# Shaping a nanobody against a thioredoxin family protein

The target is a thioredoxin family protein from Pseudomonadota.

Target sequence: MKSVVRHAFAASLLLASCWSQALTLAPYSQSALAAAQKAGAPVVLHFHANWCPTCRAQDKAFEALKADPSLNVTLMQVDYDKEKALEKQMHVTAQSTLIVLHGATERSRSTGETDPARLKSTLQSAL

Starting nanobody, numbered sequentially along its chain: QVKLQESGGGLVQPGGSLRLSCASSVPVSSLFVVGWYRQAPGKQRELVAGISRGGTINYADSVKGRFTISRDDAKNTVFLQMNSLTTEDTAVYYCNAFLTSGRGIYEYWGQGTQVTVSS

Backbone model:
Amino acid sequence: MKSVVRHAFAASLLLASCWSQALTLAPYSQSALAAAQKAGAPVVLHFHANWCPTCRAQDKAFEALKADPSLNVTLMQVDYDKEKALEKQMHVTAQSTLIVLHGATERSRSTGETDPARLKSTLQSAL
Amino acid sequence: QVKLQESGGGLVQPGGSLRLSCASSVPVSSLFVVGWYRQAPGKQRELVAGISRGGTINYADSVKGRFTISRDDAKNTVFLQMNSLTTEDTAVYYCNAFLTSGRGIYEYWGQGTQVTVSS
């Protein structure tokens, strides 16, 4: 007769995996931002221009960070050359600026950061 | 093209409960925020409850403690459990969601489901 060792491991915590909820990159939308703020959803605004070398370095880091399932954040790319009203409202004066929002609350901001570890920490602060 | 279909509305007495469903034609885990809105006659549409892709939840003050929003990824459905209903909860309830893609963020609305609280 073989003894059955009863392990009460609740491996069901795998169901809490954020596997499908990784970092999402999308163009800024005023209506989407307004909805996220009303719903309390975390958003990071990335003021971006294609002519900006710092922004391109940031883009490379964010593309790699898509593989991290713990970063369940929406990163909205704001066209720095077009979104002048938002830039005035948020007091943004340079491309490469990141603003972390949780609902209506600004949690942090940075400008010119390209280190992947620091960029990851910035995204995590939205959570 | 995302389609959102609400169901579960109806007539209920004060103090009763209803559960609204919003079925999505795409995985709900891909919708960056889903909201339940309502519009009573002569009033503006207002947020009732919202749930983000990461599970962050917000409620309007008027429904906090009585309503519960939840998401079932396996069923591709977002629910609104409405308890302790009053006549002030009478409205058309709409599901709203945003889908993120590499080309933009797209907003979708369901057609609405009527909730009527009447004695």

All structures and binding effects described here are computed predictions, not measurements.

## CDR1, CDR2 and the target's strands

The first step combines R53N in the binder's CDR2 with T100Q in CDR3. R53 hydrogen-bonds to target Q21, A22 and T24, while T100 rests against the strand residues T24 and A26 of the target. As a result of these swaps, predicted affinity drops sharply. The variant has no reliable bound structure, so contacts cannot explain the loss, though asparagine may be too short to reach arginine's partners. The starting design remains the current lead.

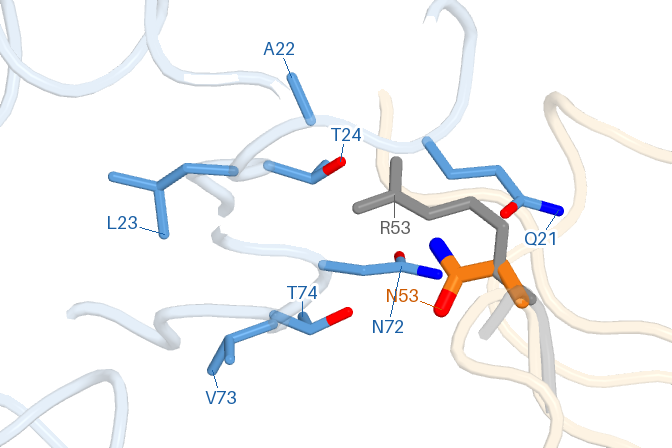
R53N is laid onto the earlier pose near target Q21, A22 and T24, with the old side chain gray, the new one orange and target residues blue. Throughout, dashed lines are the polar contacts of just the one model drawn; only those that persist from model to model count as bonds in the text.

Next come F32M in CDR1 and T56N in CDR2. Binder F32 lies against target A32 and A36 on a helix and T74 and M76 on a strand, while T56 only grazes target A39, G40, P42 and H102. Looking at this pair, the computed binding verdict is favorable, and it becomes the current lead. M32 keeps the ring's partners except A36, and N56 makes the same glancing contacts as threonine. Flexible, nonpolar methionine plausibly suits this patch, but the contacts do not explain the gain.

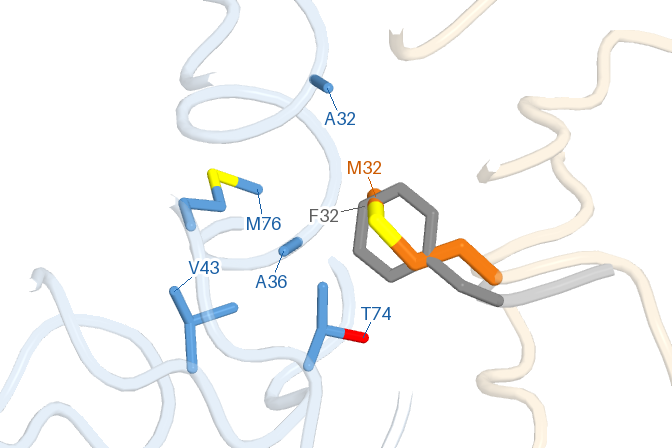
F32M is shown with target A32, A36, V43, T74 and M76.

The following step pairs V33I with S52K. Binder V33 brushes target A35 and A39, and S52 sits against target A41. The predicted effect is strongly unfavorable for binding, and neither swap is kept. No dependable complex emerges. Both swaps add bulk opposite small alanines, and lysine adds a charge, so crowding or poor charge burial is a reasonable guess.

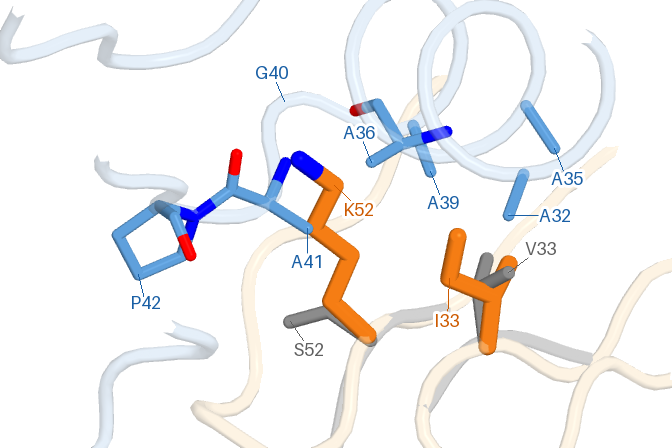
S52K and V33I are laid onto the earlier pose beside target A35, A39 and A41.

## CDR3 around target P27

R103N and I105E both alter CDR3. R103 skims target P27, whereas I105 nestles among target A26, S29, A32 and M76. This variant's modelled binding is far weaker than that of the current lead, which stays. The binder cannot be placed with confidence. A likely difficulty is glutamate, whose charge is costly to pull out of water into mostly nonpolar surroundings, although R103N may contribute.

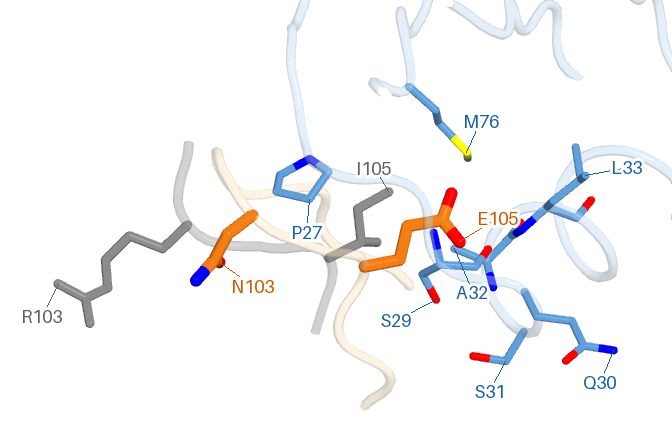
I105E and R103N are laid onto the earlier pose near target P27, S29, A32 and M76.

S101V and R103V put valines into the same loop. S101 lightly touches target L25, A26 and P27, and R103 has only its slight contact with P27. Were the binder to take on these swaps, the expected result would be a large loss of binding, so they are left behind. There is no trustworthy pose to inspect. Valine branches close to the backbone and may disfavor the turn this loop needs.

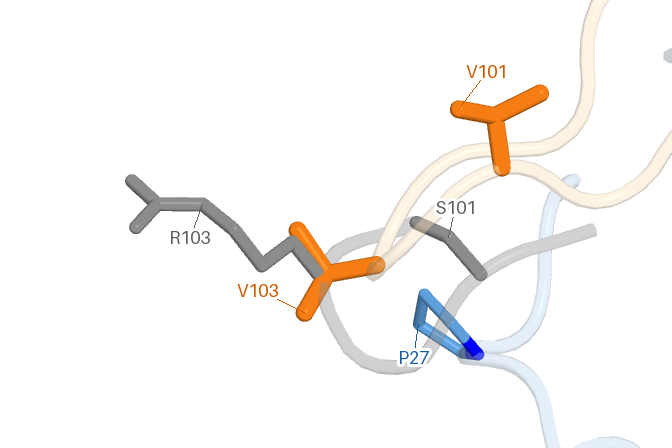
S101V and R103V are shown with target P27.

G102A and G104P replace the loop's glycines. G102 grazes target L25 and P27, and G104 grazes A26 and P27. With these swaps, computed affinity falls steeply, and the current lead stands. The bound arrangement is again uncertain. Glycine allows backbone angles that other residues resist, and proline is especially restrictive, so the loop may lose a useful shape.

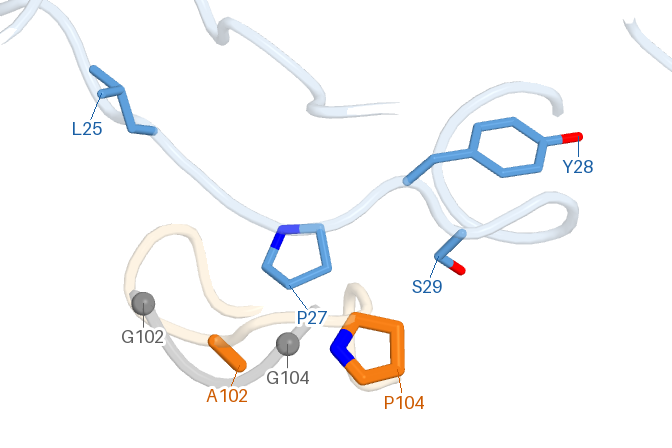
G104P and G102A are laid onto the earlier pose near target L25, P27, Y28 and S29.

## The end of the target helix

The next step joins N58G in CDR2 with G104S in CDR3. N58 hydrogen-bonds to the backbone of target K38 and leans on K38 and A39, while G104 skims target A26 and P27. For this pair, the predicted verdict on binding is favorable, and both swaps enter the current lead.

G58 now only brushes K38 and A39, and S104 only P27. Elsewhere, binder I57 gains a backbone-to-backbone hydrogen bond with target A39, V33 meets target A35, and N56 meets target A41. Binder S52 slips off A41, and I105 leaves target A26 and S29. Removing the side chain at 58 may let CDR2 settle against the helix end, though the swaps cannot be credited separately.

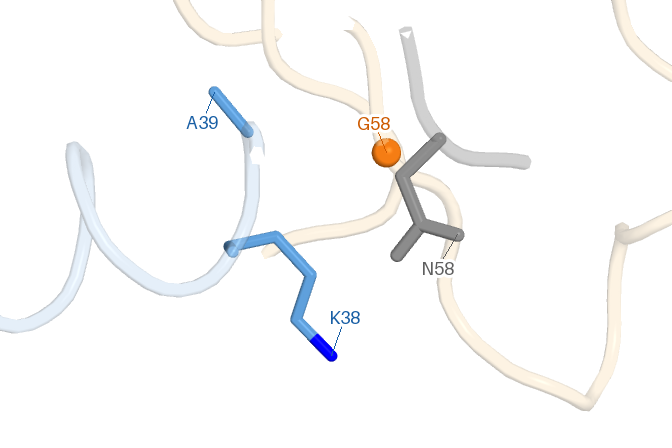
N58G is shown beside target K38 and A39.

S52M comes alone, replacing a serine that now just skirts target A39 and A41. Its computed effect is unfavorable for binding, so serine stays. Methionine reaches target A36, A39 and A41, but binder R53 loses its hydrogen bond to the target A22 backbone, and T100 comes off target T24. The longer side chain seems to buy local contact by displacing other parts of the interface.

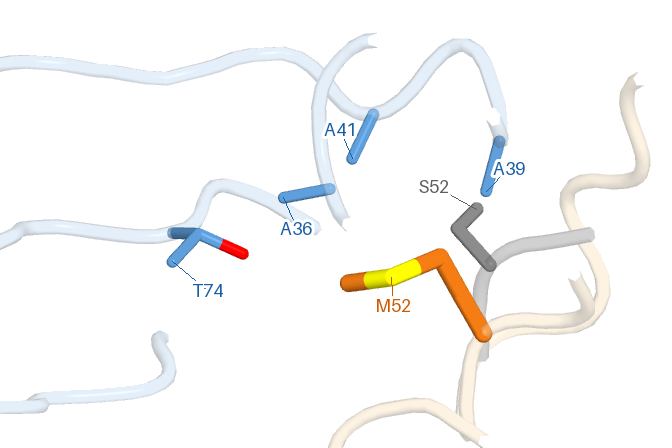
S52M is shown with target A36, A39, A41 and T74.

## CDR3 along the target strand

T100I and I105L change the binder residues resting on target T24 and P27, respectively. This variant is predicted to bind more strongly than the current lead, and takes its place. I100 covers target A26 as well as T24, and L105 stays on P27. Trading threonine's hydroxyl for a larger hydrocarbon group probably improves the fit along the strand, although leucine's different branching may also help.

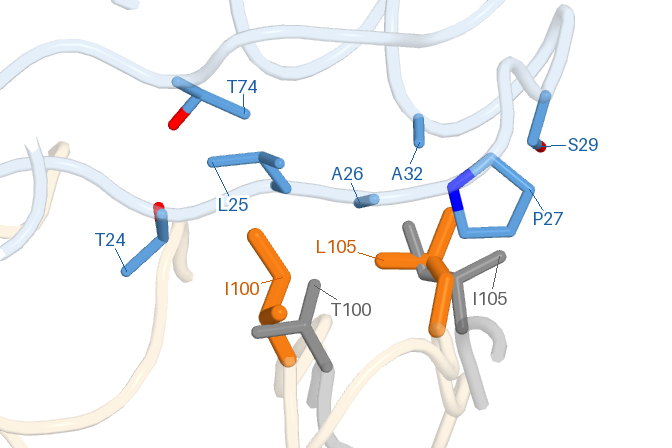
T100I and I105L are shown with target T24, A26, P27 and A32.

G102W puts the largest side chain where the binder has a glycine in faint contact with target L25. Were the binder to adopt it, modelled binding would weaken, so glycine is retained. The tryptophan finds no lasting partner on the target. Binder M32 gains contact with target A32, while framework residue L47 loses target A35. The ring apparently offers nothing directly and may nudge the binder's seating.

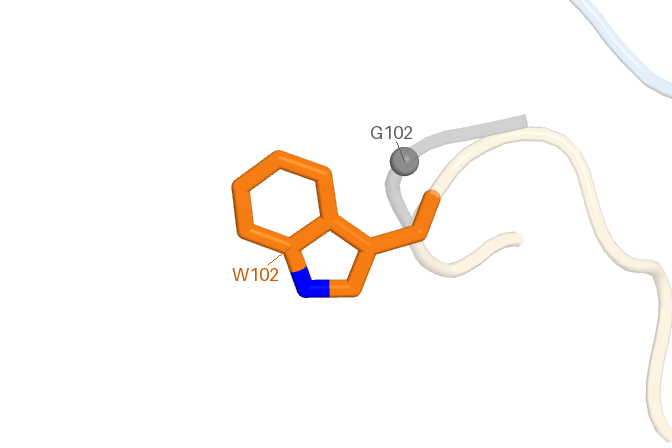
G102W is shown with no target residue close enough to draw.

## CDR2 and target K38 to A41

G58S and Y59I alter neighbors in CDR2. G58 lies just within reach of target K38 and A39, and Y59 of K38. Looking at these swaps, the predicted binding verdict is strongly unfavorable, and both are dropped. With no reliable complex, the cause is open. A side chain at 58 might hinder the close backbone approach, but earlier leads accommodate asparagine there, so losing the tyrosine could matter as much or more.

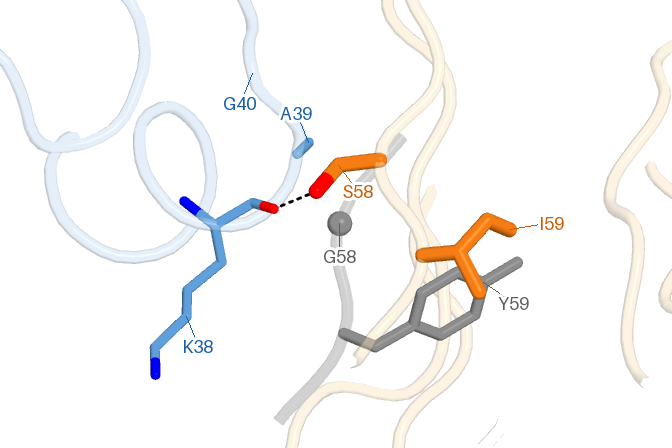
G58S and Y59I are shown near target K38, A39 and G40.

Another step combines S52L with N56D. Binder S52 touches target A41, while N56 lies against G40 and A41 and hydrogen-bonds to the G40 backbone. The modelled effect on binding is heavily unfavorable, leaving the current lead unchanged. The binder adopts a different pose, with L52 against target W51 and D56 lacking a steady partner. Leucine may be too large for the original site, and charged aspartate cannot donate a side-chain hydrogen bond to a backbone carbonyl as asparagine can.

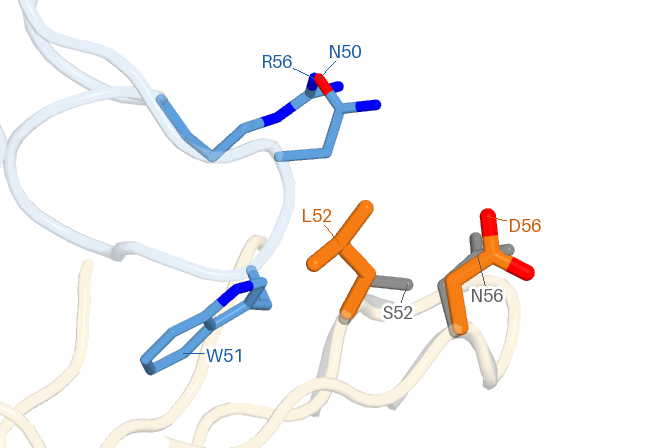
N56D and S52L are shown with the old binder laid onto the new pose, near target N50, W51 and R56.

## CDR1 between helix and strand

M32F and V33F place aromatic rings side by side in CDR1. In the current lead, M32 contacts target M76 and V33 contacts target A35. As a result of the pair, predicted affinity decreases greatly, and the variant is set aside. F32 reaches target T74 and M76, and F33 stays on A35. However, binder L47 and F98 both lose A35, and N56 loses its hydrogen bond to target G40. A ring at 33 may crowd its neighbors off the helix.

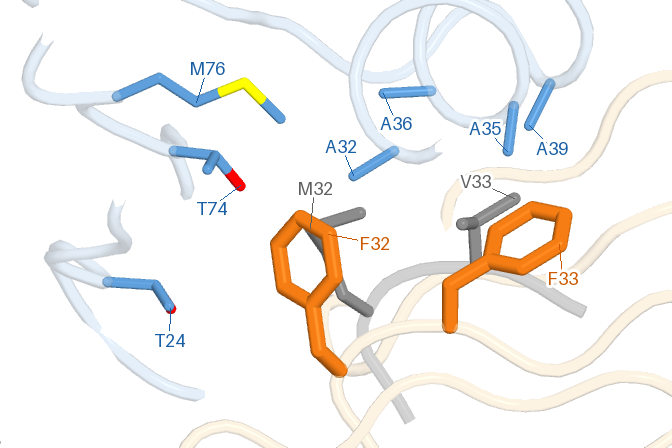
M32F and V33F are shown with target A32, A35, A36, T74 and M76.

M32F by itself replaces the same methionine on target M76 and leaves binder V33 in place. Here the computed binding verdict is favorable, and phenylalanine returns to the current lead. The ring spans target A36, T74 and M76, which seems to outweigh the loss of the hydrogen bond from binder N56 to target G40.

This comparison points to V33F as the damaging swap in the previous pair. It also suggests that the early gain with F32M either comes from the accompanying T56N or depends on the interface at that stage.

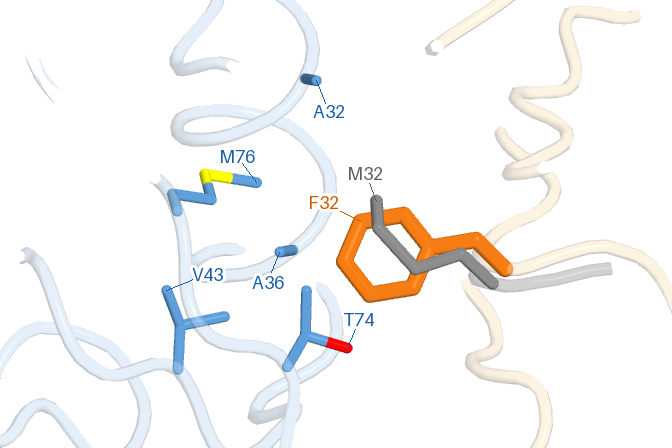
M32F is shown with target A32, A36, V43, T74 and M76.

F32I is then paired with G50V in CDR2. F32 bridges target A36, T74 and M76, while G50 only skims target K38 and A39. This variant's expected binding is much weaker than that of the current lead, so neither swap carries forward. I32 merely grazes target T24. V50 presses against target K38 and A39, and N56 gains A39, but binder F98, I100 and L105 lose target A35, T24 and A32, respectively. Isoleucine may be too short to fill the ring's place, and valine may tilt CDR3 away.

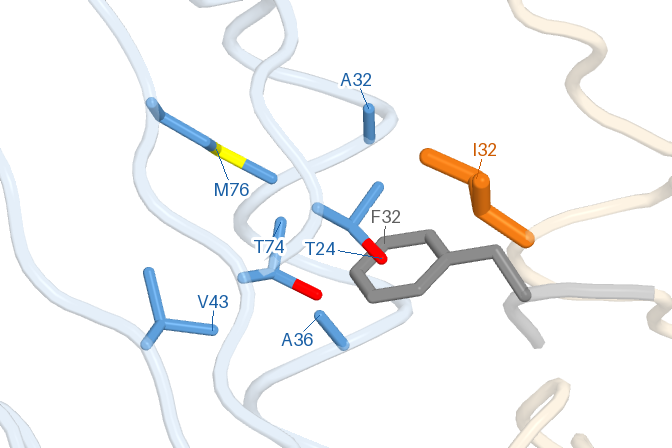
F32I is shown with target T24, A36, T74 and M76.

## CDR2 between target T24 and G40

R53G and N56T both change CDR2. R53 hydrogen-bonds to target T24, and N56 rests on target G40 and A41. Were the binder to take on both, the predicted result would be improved binding, so this variant becomes the current lead. G53 has no stable target contact, while T56 sits against G40 and hydrogen-bonds to the backbones of A39 and G40.

Threonine only grazes this loop in the starting design, so the intervening swaps may have brought its hydroxyl into position. Glycine at 53 might also help CDR2 settle, and the two effects are not separated.

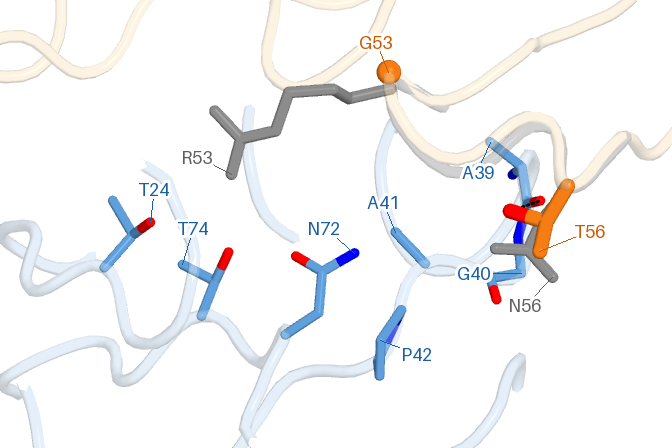
N56T and R53G are shown with target T24, A39, G40 and A41.

## The whole interface

That variant is the best design overall, with far better predicted binding than the start and a confidently modelled interface. It carries R53G, N58G, T100I, G104S and I105L, while F32 and T56 are back to their original identities.

Final sequence: QVKLQESGGGLVQPGGSLRLSCASSVPVSSLFVVGWYRQAPGKQRELVAGISGGGTIGYADSVKGRFTISRDDAKNTVFLQMNSLTTEDTAVYYCNAFLISGRSLYEYWGQGTQVTVSS

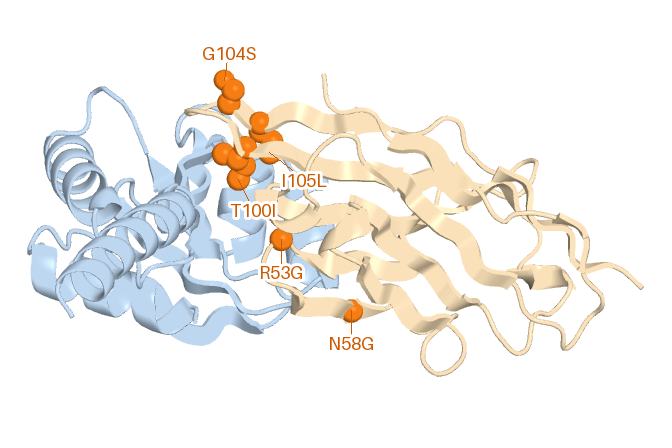
The whole final complex is shown with the target pale blue, the binder pale orange and side chains that differ from the start as orange spheres.

The predictions favor a binder that covers the target's alanine-rich helix and nearby strands with nonpolar side chains of matching size. An aromatic ring at binder position 32 spans target A36, V43, T74 and M76. A compact V33 shares target A35 with L47 and F98. In CDR3, aliphatic I100 covers target T24 and A26, and L105 covers P27 and A32. Binder R103 lies against target L25 and forms a salt bridge with E63, though the target's like-charged K66 is close by.

In CDR2, the favored chemistry is small residues and hydrogen bonds to the target's backbone. The T56 hydroxyl engages target A39 and G40, the I57 backbone pairs with A39, and S52 fits against target A41, with glycines at binder positions 50, 53 and 58.

The clearest things to avoid, by these predictions, are a ring at binder position 33, a long side chain at 52 and tryptophan at 102. Paired swaps also argue, less directly, against negative charge at 56 or 105 and against stiffening the CDR3 tip with valine or proline.